# Editing an antibody Fv against the 10 kDa chaperonin

The target is the 10 kDa chaperonin from Oligohymenophorea: MASQFKKLAPLLNRVLIQKHEPVTKTASGILLQSSEDKQAVGKVVEAGPGQIDSKGNVIPTLVKPGDVVLLPDYGGQKIKLADQEFFIFRDSDIIGILHQ

The starting Fv, numbered sequentially along its heavy (H:) and light (L:) chains, is: VH: QVQLTESGPGLVAPSQSLSITCTVSGFSLIFYDVHWVRQPPGKGLEWLVVIWLLGNEYYNSALKSRLSISKDNSKSQVFLKMNSLQTDDTAMYYCARTNRDIYWGQGTTLTVSS VL: DIELTQSPATLSVTPGDSVSLSCRASQSVFRQLHWYQQKSHESPRLLIKYTSESESGIPSRFSGSGSGTDFTLSINSVETEDFGMYFCQQAFSQRSTFGGGTKLEIK

Modelled complex:
């Protein structure tokens, strides 16, 4: 049912995130997801235009497609699009944009 | 002064294995993904594999039985291995850094010939 | 995997003409679509990233548009230095793919 959806336009300050989950590869090549990762990293796929304040002004979303972001340990609405797993976060819940 | 430099054997016999190294400078592999892309002579670009900043690996589905990727963050190196080479693996091989800022290496030629 | 179809395969134009190159994806890639130029014996040169963001140093005559499945690279007033191959790439899927390319040749 949800896998039938192939696109999403995030509204307001919502951000579509491809979450990065570190894995450990065994000697046999089997991939294991680490449950001990304290910090979640994501890649911004799409960002909504921004929230609207009480006076009707648009407060633009501060992240944009391609940004690598630090995410909170919990949160985000899971969604499956084109058989791929994504998460919806509000930009206010994103901790920051990762830079070198 | 971001740079990616591919180095490999140049000429390899059929059925042998390829090992190519991408050496990066001006950035750290813990912040960026690195891809391998190849281009046979006179043909288009073929994506091969990516290693994400935290180590996830994703492979071209048609080639995944022959490909592996790894990296050494402390040496600023990304490694491509391809087994069971055939003459149609002859191509220019590029590494590329992606996400917001995208950079390509100059490429290295692999010729598979007896 | 997500297939990218580029059309036309070849464009023959006179310098000064304006052209549009098409890239169509088999499913939505959102804005995760990049355009490259490649001249003979050179590595690909990024022109436009994320559908419409011009790369630093790219002439303003290049622009990108589209979303979802249909994308366009526009070149206003083609110059002789613009001939070569143009490729699109989707970066939405974990397994990225390239289109087959459009050859721009100058009459």
């Amino acid at each position: 049912m949800a896998s039938q959806f192939k696109k999403l336009a995030p509204l307001l300050n919502r951000v579509l995130i491809q979450k990065h989950e570190p894995v450990t590869k065994t000697a046999s090549g089997i991939l294991l997801q680490s449950s001990e990762d304290k910090q979640a990293v994501g890649k911004v796929v799409e960002a909504g235009p921004g929230q609207i304040d009480s006076k009707g002004n648009v407060i633009p979303t501060l992240v944009k497609p391609g940004d690598v972001v630090l995410l909170p340990d919990y949160g985000g609405q899971k969604i499956k699009l084109a058989d791929q797993e994504f998460f919806i976060f509000r930009d206010s819940d994103i901790i920051g944009i990762l830079h070198q | 002064q971001v740079q990616l430099t591919e180095s490999g054997p140049g000429l390899v016999a059929p059925s042998q294995s390829l090992s190519i190294t991408c050496t990066v400078s001006g950035f750290s592999l813990i912040f960026y993904d690195v891809h391998w892309v190849r281009q046979p002579p006179g043909k288009g670009l073929e994506w091969l594999v990516v290693i994400w900043l935290l180590g996830n690996e994703y492979y071209n589905s048609a080639l995944k039985s022959r490909l592996s990727i790894s990296k050494d963050n402390s040496k600023s190196q990304v490694f491509l291995k391809m087994n069971s080479l055939q003459t149609d693996d002859t191509a220019m091989y590029y590494c590329a850094r992606t996400n917001r800022d995208i950079y390509w290496g100059q490429g290295t030629t692999l010729t598979v010939s007896s | 995997d997500i297939e990218l179809t580029q059309s036309p395969a070849t464009l023959s134009v006179t310098p000064g003409d304006s052209v549009s190159l098409s890239c169509r994806a088999s499913q939505s890639v959102f804005r995760q679509l990049h355009w490259y130029q490649q001249k003979s014996h050179e590595s690909p040169r990024l022109l436009i990233k994320y559908t419409s963001e011009s790369e630093s140093g790219i002439p303003s005559r290049f622009s990108g548009s589209g979303s979802g499945t249909d994308f366009t690279l526009s070149i206003n007033s083609v110059e002789t230095e613009d001939f070569g191959m143009y490729f699109c790439q989707q970066a939405f899927s974990q397994r990225s793919t390239f289109g087959g390319g459009t050859k721009l040749e100058i009459k």

Every structure and every effect on binding below is a computational prediction, not a measurement.

## 1. H:F31T

With H:F31T, predicted binding is much weaker than for the starting design, which remains the parent. H:F31, in CDR-H1, rests against H99 and Q100 at the target's C-terminus (target residues carry no prefix). The mutant cannot be placed reliably on the target, so its contacts are unknown. Threonine probably offers too little surface to replace the ring.

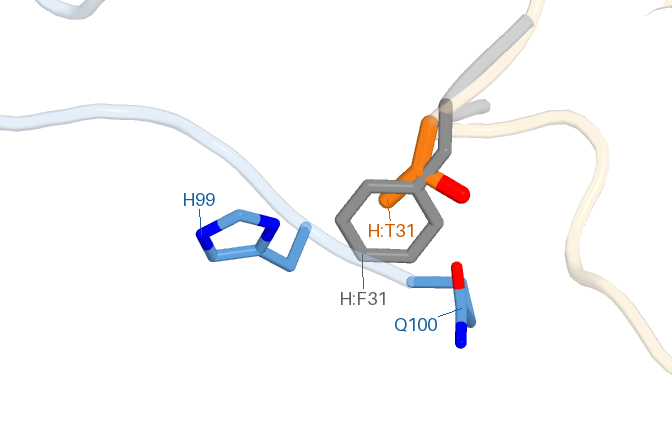
H:F31T beside H99 and Q100, with the old side chain in gray, the new one in orange and target residues in blue. The close-ups each come from a single predicted structure, whose polar contacts are dashed; only those that persist from model to model count as bonds in the text.

## 2. H:L54F

The edit H:L54F lowers predicted affinity and is dropped. In CDR-H2, H:L54 lies against H20, P22 and V41. Phenylalanine keeps P22 and V41 but loses H20. Both side chains are hydrophobic, so shape is the likely issue: a flat ring may follow this surface less closely than a branched leucine.

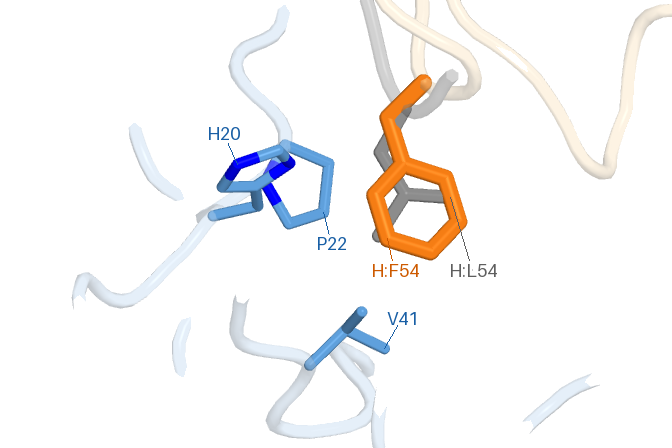
H:L54F with target residues H20, P22 and V41.

## 3. H:W52F

H:W52F leaves predicted affinity essentially unchanged, and the parent is retained. This CDR-H2 tryptophan touches H20 and K43, whereas the smaller phenylalanine reaches only H20. Neither the full bulk of the indole nor its contact with K43 seems to contribute much.

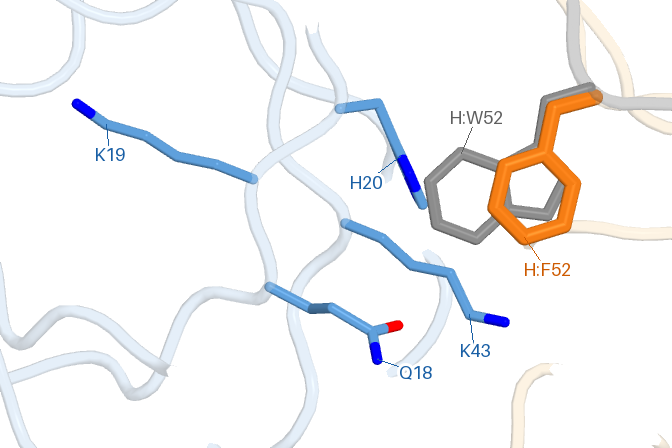
H:W52F among Q18, K19, H20 and K43 of the target.

## 4. H:F31G

The calculation strongly disfavors H:F31G. Glycine removes the side chain that lies against H99 and Q100, and no dependable bound arrangement emerges. It also makes a loop more flexible, but since threonine fares similarly, loss of the ring is the simpler explanation.

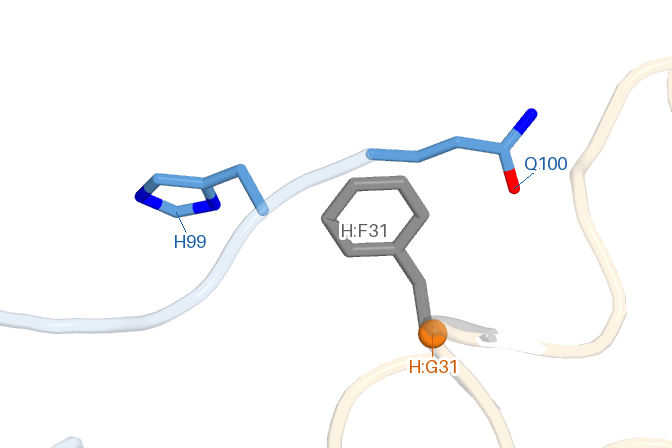
H:F31G next to the target's H99 and Q100.

## 5. H:Y32F

Predicted binding is weaker for H:Y32F, so the tyrosine stays. The edit removes a hydroxyl from CDR-H1, yet the old and new residues alike only graze Q100. These contacts do not explain the loss.

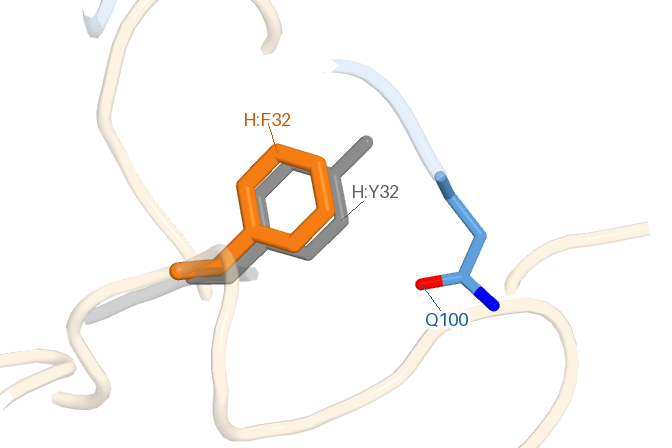
H:Y32F and target residue Q100.

## 6. L:Y50L

With L:Y50L, the modelled interface deteriorates sharply. L:Y50, in CDR-L2, covers P65 and G66, while the mutant has no trustworthy placement. Proline and glycine typically present a shallow surface that suits an aromatic face, and the shorter, nonplanar leucine may be unable to span it.

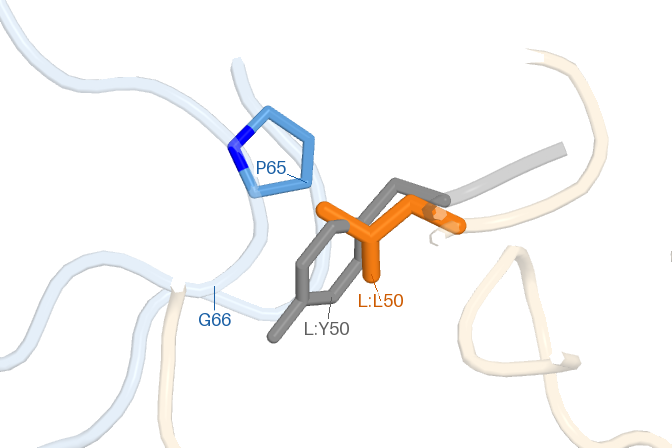
L:Y50L alongside P65 and G66 of the target.

## 7. H:F31Y

Predicted affinity is higher with H:F31Y, and this mutant becomes the parent. Tyrosine lies against H99 and Q100 just as phenylalanine does. It preserves the ring that threonine and glycine lack, and its hydroxyl may suit the polar end of the target chain. No new hydrogen bond appears, however, so the source of the gain is uncertain.

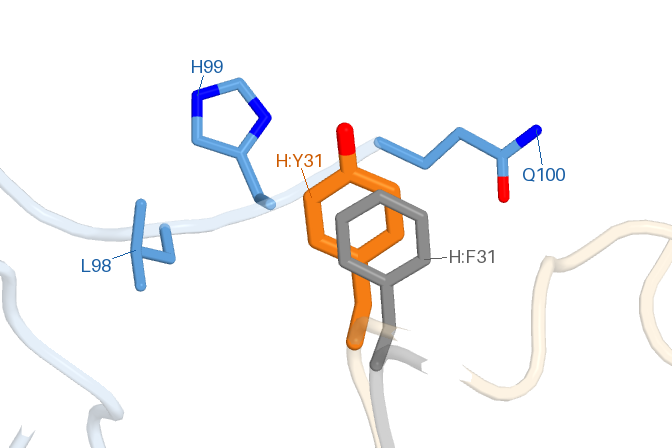
H:F31Y with the target's L98, H99 and Q100.

## 8. L:Q94F

L:Q94F is disfavored relative to the new parent and is set aside. The CDR-L3 glutamine only brushes Q18. Phenylalanine makes fuller contact with it, and the backbone of L:F92 gains a hydrogen bond to Q18 as well. The added contacts therefore do not account for the outcome. One possible cost is placing a hydrophobic ring in polar surroundings.

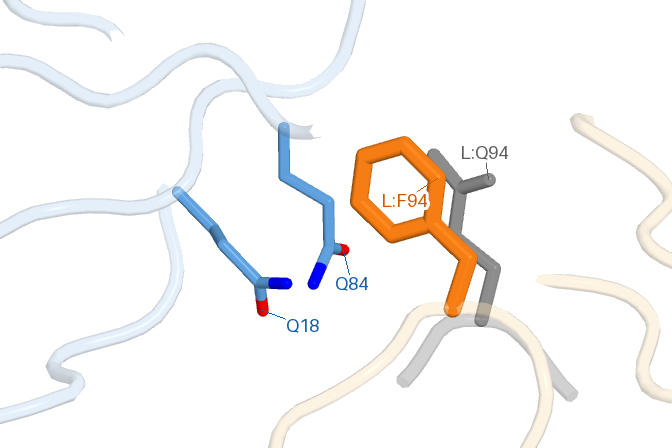
L:Q94F near target residues Q18 and Q84.

## 9. H:N99W

The H:N99W mutant has far lower predicted affinity than the parent. H:N99, in CDR-H3, sits against V68 on a target strand. A larger, more hydrophobic side chain might seem a natural partner for valine, but the mutant yields no credible complex. There may simply be no room for an indole.

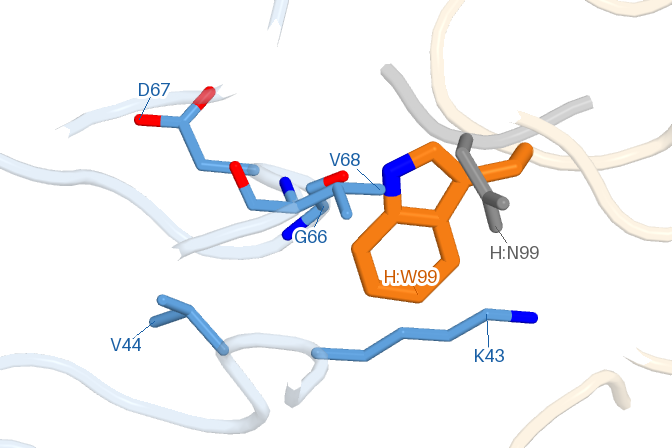
H:N99W with K43, V44, G66, D67 and V68 of the target.

## 10. H:W52L

The modelled interface improves with H:W52L, which joins H:F31Y in the parent. Before this edit, the tryptophan touches only H20, and leucine maintains that contact. The differences lie elsewhere: H:L53 now meets V68 and the backbone of L:F92 hydrogen-bonds to K43, while H:R100 loses a backbone-to-backbone hydrogen bond with G66.

A compact aliphatic residue plausibly lets the neighboring loops settle differently. Phenylalanine, which makes little difference here, may be too much like tryptophan to allow this.

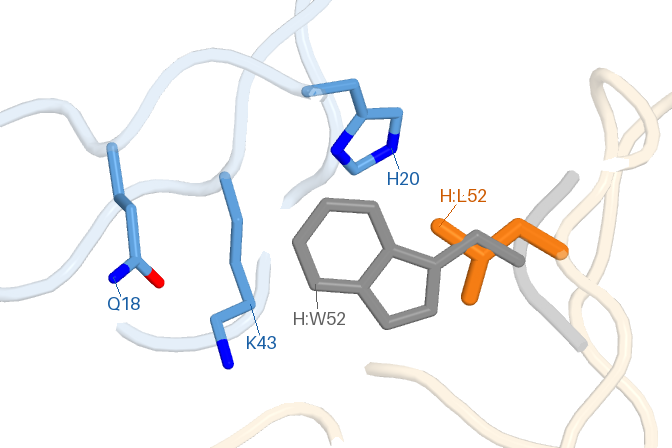
H:W52L beside the target's Q18, H20 and K43.

## 11. L:F92R

L:F92R makes predicted binding much weaker. In the parent, this CDR-L3 ring contacts V45, Q84 and F86, and its backbone bonds to K43. The mutant's position on the target is too uncertain to interpret. V45 and F86 are nonpolar, so arginine would probably give up water around its charge without finding a compensating partner.

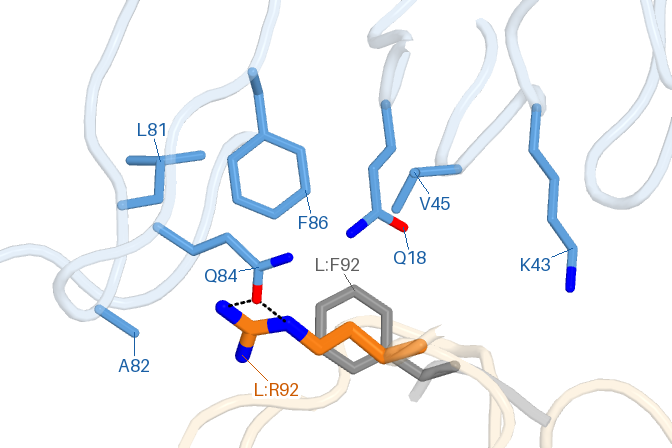
L:F92R amid target residues including K43, V45, Q84 and F86.

## 12. L:F30K

Predicted affinity falls steeply with L:F30K. From CDR-L1, L:F30 nestles among L16, V45, E46, L81 and F86, a mostly hydrophobic patch on the target's strands. Lysine could in principle pair with E46, but no reliable binding mode is found. The patch appears to need nonpolar coverage more than a complementary charge.

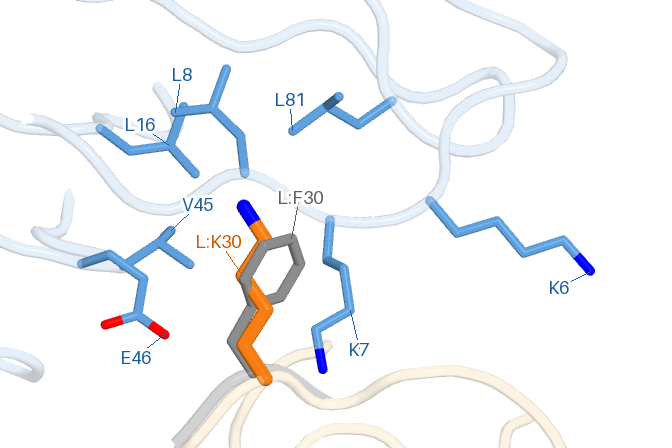
L:F30K overlaid on the parent's pose, with target residues including L16, V45, E46 and L81.

## 13. H:N99L

H:N99L is heavily disfavored, and the parent stands. The asparagine still contacts V68 in the parent, whereas the mutant cannot be positioned with confidence. Leucine is close to asparagine in size, so bulk alone is unlikely to explain both this result and that for tryptophan. The polar amide, or the loop shape it supports, may matter in a way the V68 contact does not reveal.

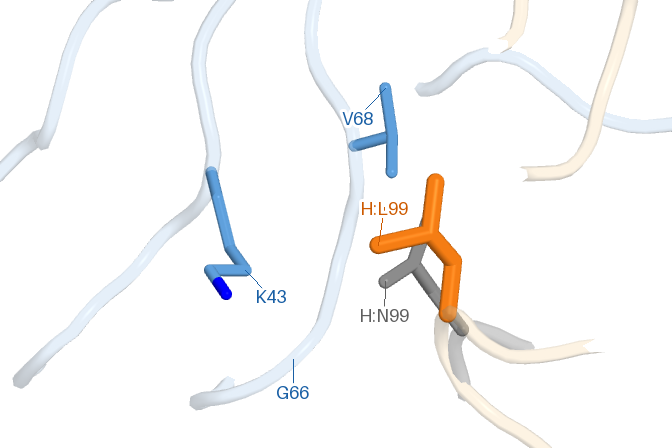
H:N99L with target residues K43, G66 and V68.

## 14. L:F92L

With L:F92L, predicted binding is stronger, and the edit is carried forward. Leucine gives up Q84 and F86 but retains both the V45 contact and the backbone hydrogen bond to K43. Its backbone also gains a bond to Q18. Taken with the arginine mutant, this suggests that the site prefers a nonpolar side chain, and that a smaller one lets the backbone sit more favorably.

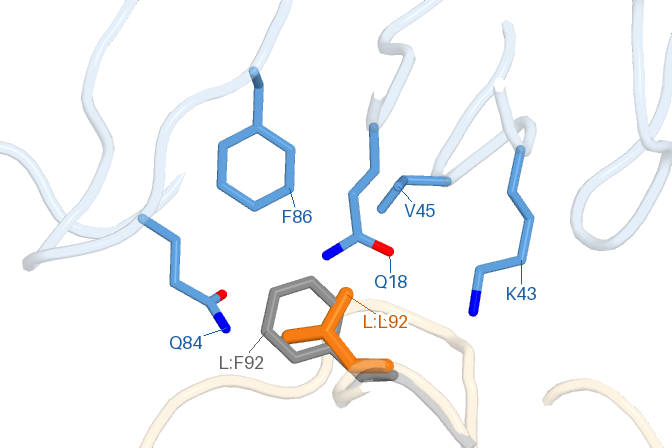
L:F92L among the target's Q18, K43, V45, Q84 and F86.

## 15. H:Y31Q

H:Y31Q causes a large deterioration of the modelled interface and is not kept. In place of the tyrosine's packing against H99 and Q100, glutamine hydrogen-bonds to the backbone of L98, and its own backbone bonds to H99. L:R31 gains contact with E46, but H:S28 and H:Y32 both lose their hydrogen bonds with Q100.

The new polar contacts apparently cannot replace the ring. A need for an aromatic face against the target's C-terminus fits every mutant at this position.

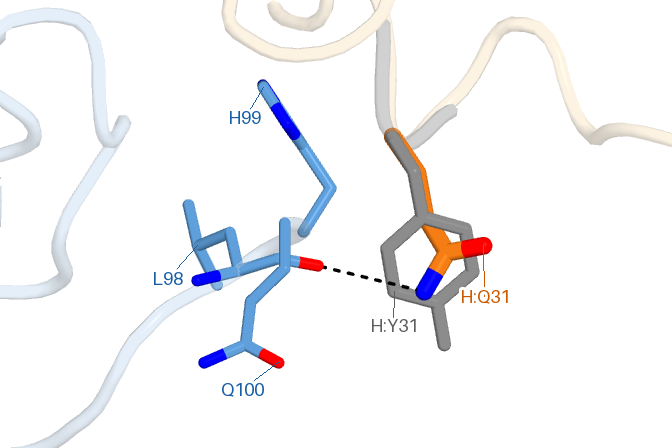
H:Y31Q beside L98, H99 and Q100 of the target.

## The resulting design

The best design combines H:F31Y, H:W52L and L:F92L. Its predicted binding is much stronger than that of the starting Fv, although confidence in its modelled interface is only moderate.

Its sequence is: VH: QVQLTESGPGLVAPSQSLSITCTVSGFSLIYYDVHWVRQPPGKGLEWLVVILLLGNEYYNSALKSRLSISKDNSKSQVFLKMNSLQTDDTAMYYCARTNRDIYWGQGTTLTVSS VL: DIELTQSPATLSVTPGDSVSLSCRASQSVFRQLHWYQQKSHESPRLLIKYTSESESGIPSRFSGSGSGTDFTLSINSVETEDFGMYFCQQALSQRSTFGGGTKLEIK

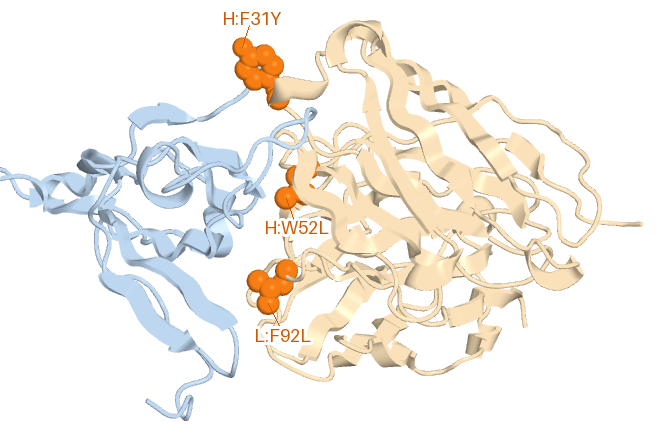
The whole complex, with the target in pale blue, the binder in pale orange and the side chains changed by H:F31Y, H:W52L and L:F92L as orange spheres.

## What this target wants from a binder

The predictions favor aromatic rings at three sites: H:Y31 against H99 and Q100, L:Y50 over P65 and G66, and L:F30 in the hydrophobic patch around L16, V45, L81 and F86. Only lysine is tried in place of L:F30, so other nonpolar residues remain an open question there. Leucine is favored over larger rings at H:L52 beside H20, H:L54 beside V41 and L:L92 beside V45.

Among the polar residues, the calculation prefers to keep H:N99 next to V68, L:Q94, and H:Y32, which in the final model hydrogen-bonds to the backbone of Q100. That model also has a salt bridge from H:R100 to D67, and hydrogen bonds from L:Q32 to the backbone of V44 and V45, though no mutant tests either residue.

The predictions argue against replacing the rings of H:Y31 or L:Y50 with nonaromatic side chains, bringing positive charge into the V45 patch, or substituting hydrophobic residues for H:N99 or L:Q94.